# Designing a minibinder for protein-L-isoaspartate O-methyltransferase

The starting design is an 81-residue minibinder that rests a strand and two helices against protein-L-isoaspartate O-methyltransferase from Candidatus Moranbacteria bacterium. All structures and binding outcomes here are computed predictions, not measurements.

Target: MMPLVEMLKQNNYLRSEELIVAFDSVSRAEFLPQEFESEADADIPLPIGHGQMEPQPSLVAVMLELLEIKEGQRVLVVGSGSGWVTGLIAYAVGHQGRVVAFERIEELHILGQQNLEKFDFIKSGRAECFLGEGQDGFQDDVPFDRILVLASVETVPVSFRQRLVLSGKMVMPIRNHLCYFEKRSDDDLYKEEFPGFFFVPLILRSF

Starting design: EEDEATPQLVPKLNKEEVKEGREYLKKNYPKYYEELKKAIEAGDKEKARELLLGLEEEVVEENGNDYAMAYRLIIAFFQDE

The binder's first strand pairs with the target's hydrophobic strand, Phe197 to Leu204. Binder helix 3 meets target Ile203 and Arg205, while helix 4 covers target Ile44, Phe198, Val200 and Leu202. Each candidate is compared with the baseline, the best design so far.

## E4D and L9I

Q: What happens when the binder's strand takes both E4D and L9I?

A: The candidate is predicted to bind far worse, with no reliable placement. Binder Glu4 only grazes target Leu204, but binder Leu9 nestles among target Leu59, Pro173, Phe197, Phe198 and Phe199. Isoleucine branches nearer the backbone and may fit poorly, though neither replacement is tested alone.

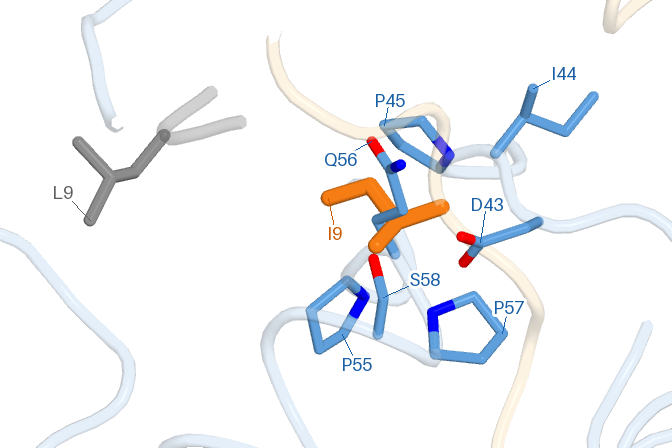
L9I overlaid on the baseline pose near target Pro45, Gln56 and Ser58, with the old side chain gray, the new one orange and target residues blue. In every panel, a dashed line is a polar contact in that particular model; some don't hold up in repeat predictions, and the text doesn't count them.

## E56S and Q79R

Q: How does E56S in helix 3 fare alongside Q79R in the final loop?

A: Together they are predicted to impair binding severely, leaving the pose uncertain. In the baseline, binder Glu56 forms a salt bridge with target Arg205, and binder Gln79 lies against target Phe198. Serine cannot supply that charge, although either replacement could be responsible.

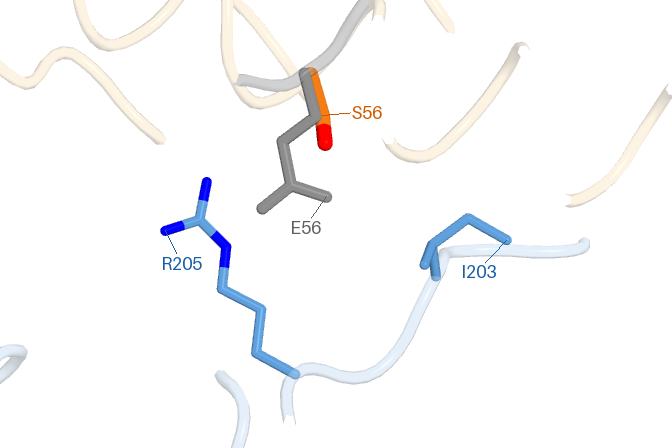
E56S overlaid on the baseline pose beside target Ile203 and Arg205.

## I75L

Q: What does I75L do in helix 4?

A: Predicted binding is far worse, and no dependable pose emerges. Binder Ile75 sits against target Phe198 and Val200. Leucine has the same size and similar hydrophobicity, so this patch probably depends on where the side chain branches.

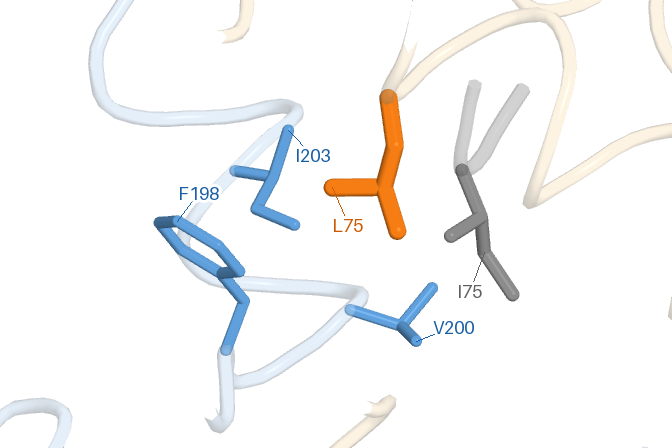
I75L with target Phe198, Val200 and Ile203.

## P11K

Q: What follows from P11K at the end of the binder's strand?

A: It is predicted to improve binding and joins the baseline. Binder Pro11 touches target Gln56 and Phe197. Lysine keeps the Phe197 contact, leans on and hydrogen-bonds to target Tyr13, and makes a backbone hydrogen bond to Gln56. Its longer reach and backbone NH, which proline lacks, plausibly explain the gain.

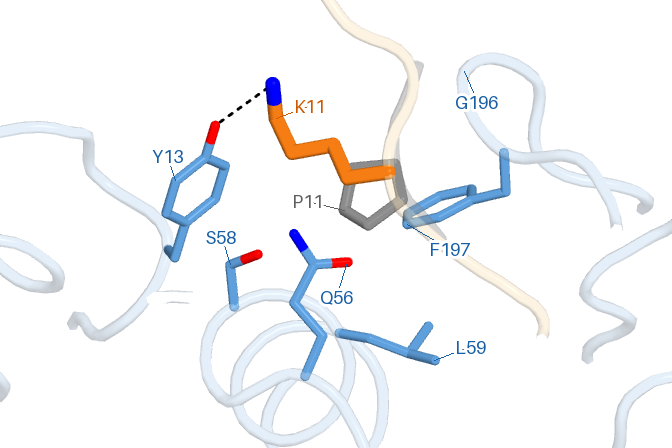
P11K with target Tyr13, Gln56 and Phe197.

## L9Q

Q: How does the strand respond to L9Q?

A: This candidate is predicted to bind much worse and cannot be placed reliably. Binder Leu9 contacts target Leu59 and Phe197 through Phe199. A polar amide probably finds too few hydrogen-bond partners in this oily pocket.

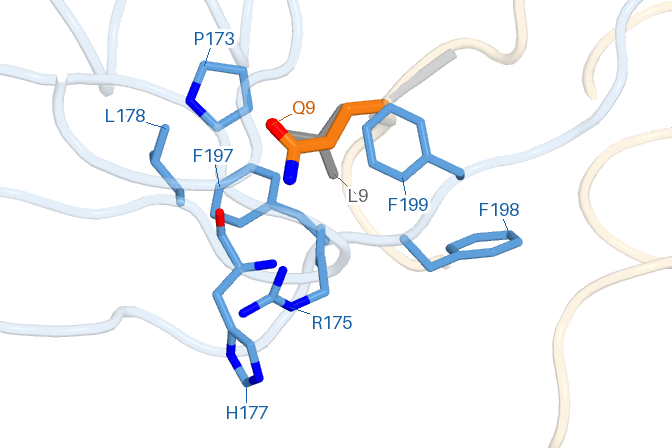
L9Q with target Pro173, Phe197, Phe198 and Phe199.

## L9P and Y71W

Q: What about L9P in the strand with Y71W in helix 4?

A: The pair is predicted to impair binding. Binder Pro9 keeps target Leu59 and Phe199 but loses Phe197 and Phe198. Binder Trp71 trades target Pro47 for Pro45 and Leu204, and binder Ile74 leaves target Leu202. A less well filled pocket may contribute, but the effects cannot be separated.

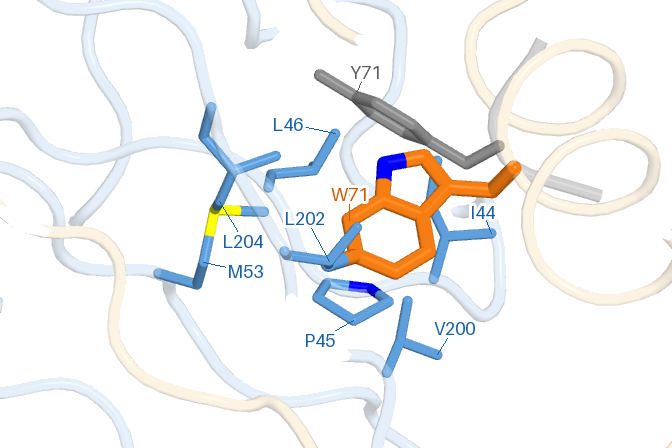
Y71W with target Ile44, Pro45, Met53, Leu202 and Leu204.

## E2L and P7W

Q: How do E2L in the opening loop and P7W in the strand perform?

A: The candidate is predicted to bind far worse, with its position unresolved. Binder Glu2 only brushes target Leu204 and Ser206, while binder Pro7 rests on target Phe199. Tryptophan may be too bulky there, though E2L could also matter.

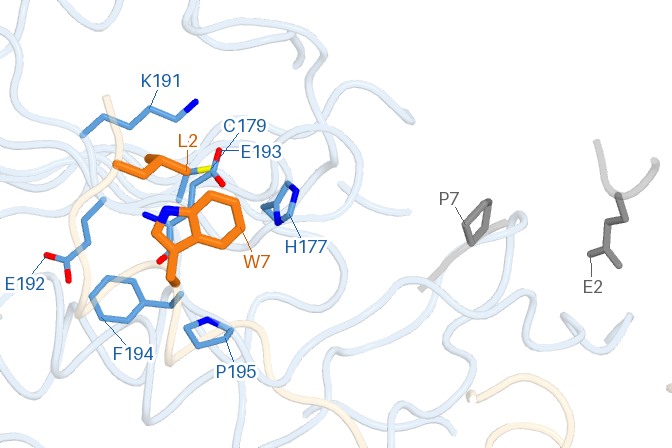
E2L and P7W overlaid on the baseline pose, with target His177, Glu193 and Phe194.

## N65R

Q: What is the effect of N65R in the loop before helix 4?

A: Predicted binding is essentially unchanged, so the baseline stays. Binder Asn65 hardly reaches target Glu39, whereas arginine forms a salt bridge with target Glu35. Binder Thr6 also gains contact with target Leu204. Competition from water may leave the new charge pair worth little.

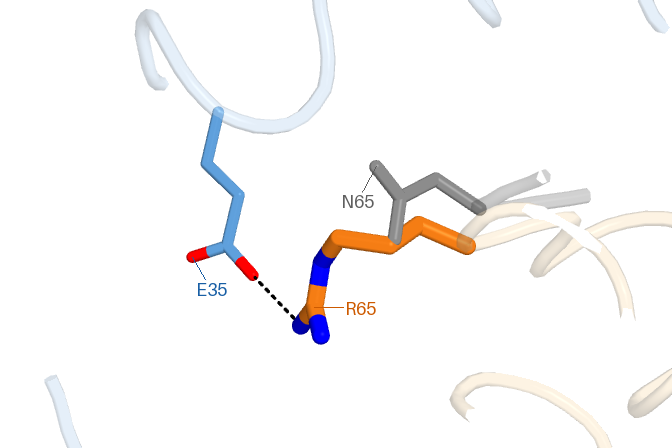
N65R with target Glu35.

## T6V and Q8V

Q: What happens with T6V and Q8V, both in the strand?

A: The candidate is predicted to bind better, and both replacements are carried forward. Binder Thr6 hydrogen-bonds to the backbone of target Gly51; valine instead pairs backbones with target Leu202 and touches Leu204. Binder Val8 retains glutamine's contacts with target Met53, Val200 and Leu202, and adds Pro45.

Binder Glu4 and Tyr67 also gain backbone hydrogen bonds to target Leu204 and Glu39, respectively. Valine favors strands, so the replacements together may stabilize the longer pairing.

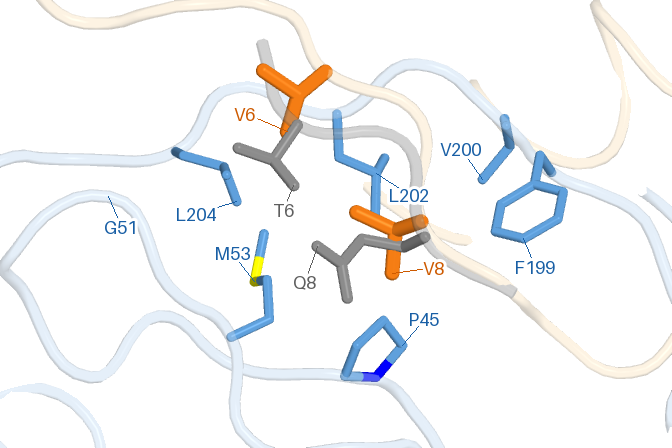
T6V and Q8V with target Pro45, Gly51, Met53, Leu202 and Leu204.

## V8I and R72K

Q: How does V8I in the strand fare with R72K in helix 4?

A: The candidate is predicted to bind about as well, and is not kept. Binder Ile8 adds target Leu204 to valine's contacts, and binder Lys72 touches target Ile44 as arginine does. The added contact brings no evident net benefit.

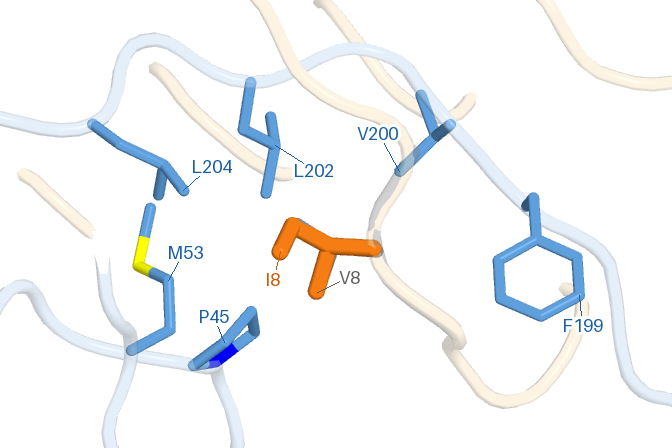
V8I with target Pro45, Met53, Leu202 and Leu204.

## D3E and Y71W

Q: What comes of pairing D3E in the opening loop with Y71W?

A: Predicted binding is worse, and the binder shifts. Binder Asp3 contacts target Ile203 and Ser206, whereas glutamate finds no lasting partner. Binder Trp71 exchanges target Pro47 and Leu202 for Pro45, Met53, Val200 and Leu204. Despite new packing by binder Leu52 and Phe78, binder Glu4 and Val6 lose their strand pairing. The larger ring may displace the strand, but D3E may share responsibility.

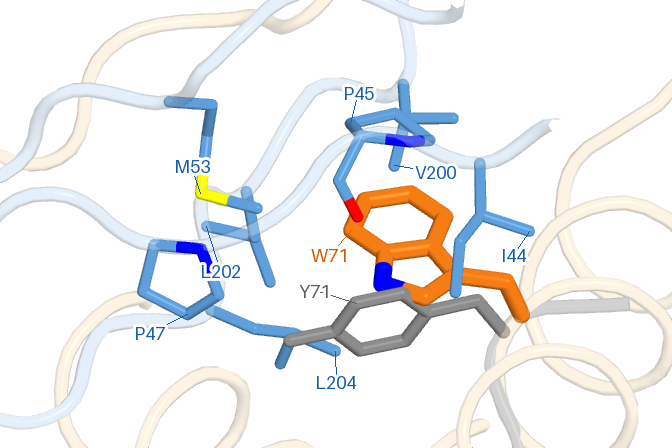
Y71W with target Ile44, Pro45, Met53, Val200 and Leu204.

## I74F

Q: How does I74F in helix 4 compare?

A: It is predicted to impair binding. Both side chains touch target Leu202, and binder Glu56 gains contact with target Ile203, so the contacts do not explain the decline.

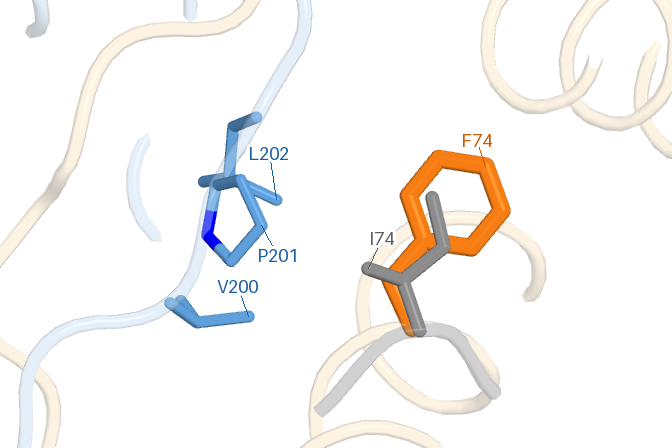
I74F with target Val200, Pro201 and Leu202.

## E56D

Q: What does E56D do in helix 3?

A: The candidate is predicted to bind better and becomes the baseline. Binder Asp56 preserves the salt bridge to target Arg205 and also rests on Ile203. Binder Asp3 gains a hydrogen bond to target Ser206, binder Tyr71 gains one to the backbone of target Ile203, and binder Glu4 settles against target Leu204. The shorter acid may allow a snugger fit.

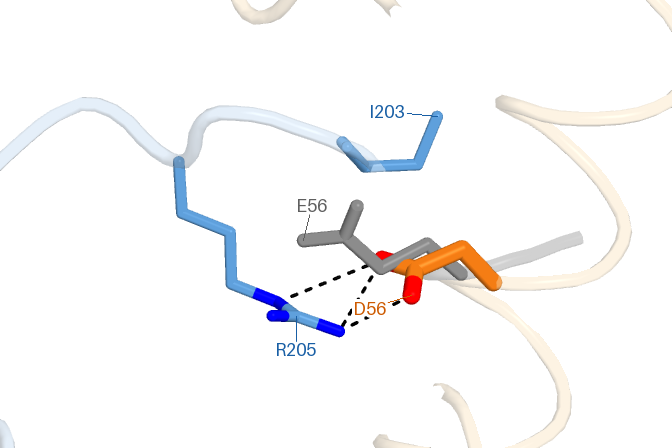
E56D with target Ile203 and Arg205.

## L9P and D56I

Q: What results from L9P in the strand plus D56I in helix 3?

A: They are predicted to impair binding greatly. Binder Pro9 loses target Pro173, Phe197 and Phe198, while binder Ile56 keeps target Ile203 but forfeits the salt bridge. Binder Glu1, Asp3 and Glu4 lose contacts too. Both the emptier pocket and the missing charge may contribute.

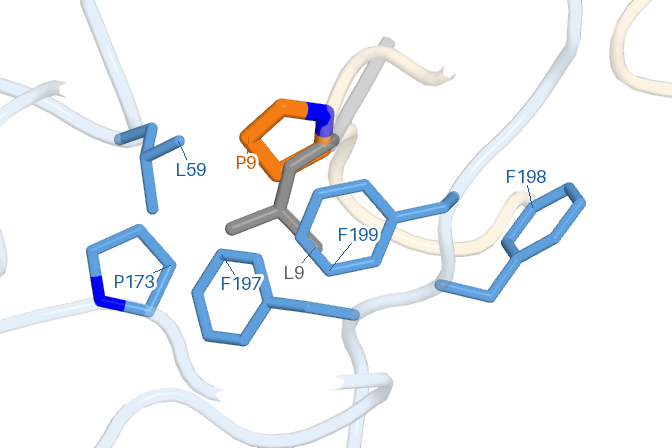
L9P with target Leu59, Pro173 and Phe197 through Phe199.

## L9P and L53A

Q: How does L9P fare with L53A in helix 3?

A: The candidate is predicted to bind far worse and lacks a trustworthy pose. Binder Leu9 fills the pocket by target Phe197, and binder Leu53 covers target Ile203. Smaller side chains probably weaken both patches, and proline may distort the strand.

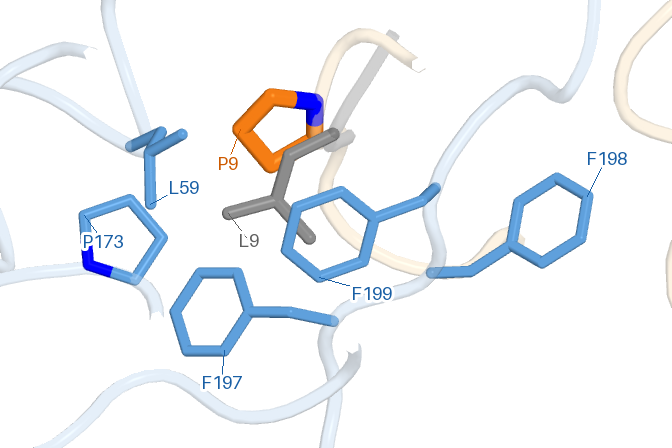
L9P beside target Leu59, Pro173 and Phe197 through Phe199.

## What the target wants

The best design carries T6V, Q8V, P11K and E56D. It is predicted to bind far better than the start, with a confidently modelled interface.

Final design: EEDEAVPVLVKKLNKEEVKEGREYLKKNYPKYYEELKKAIEAGDKEKARELLLGLDEEVVEENGNDYAMAYRLIIAFFQDE

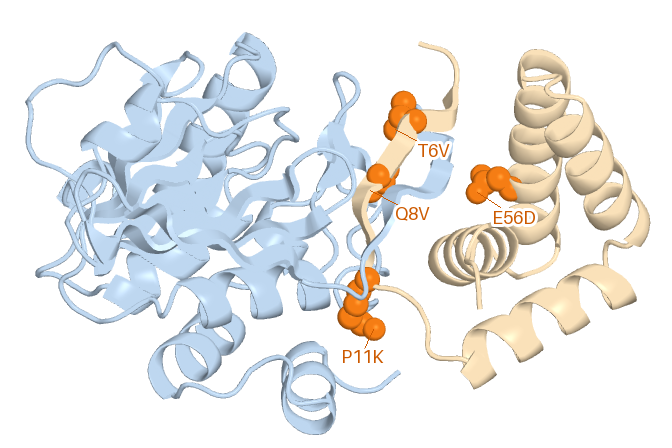
The final complex, with the target pale blue, the binder pale orange and side chains that differ from the start as orange spheres.

The predictions favor a binder strand paired along target Gly196 to Leu204, with valines at binder positions 6, 8 and 10, leucine at 9 in the hydrophobic pocket, and lysine at 11 reaching target Tyr13. In the binder's helices, they favor a short acid at 56 facing target Arg205, and keeping Leu53, Tyr71, Ile74 and Ile75 against the hydrophobic surface.

They argue against glutamine at binder position 9, phenylalanine at 74 and leucine at 75. Proline or isoleucine at 9, tryptophan at 7 or 71, and an uncharged residue at 56 also look unfavorable, though these appear only alongside other replacements. Added contacts do not guarantee better predicted binding, and side-chain shape appears to matter even when chemistry is conserved.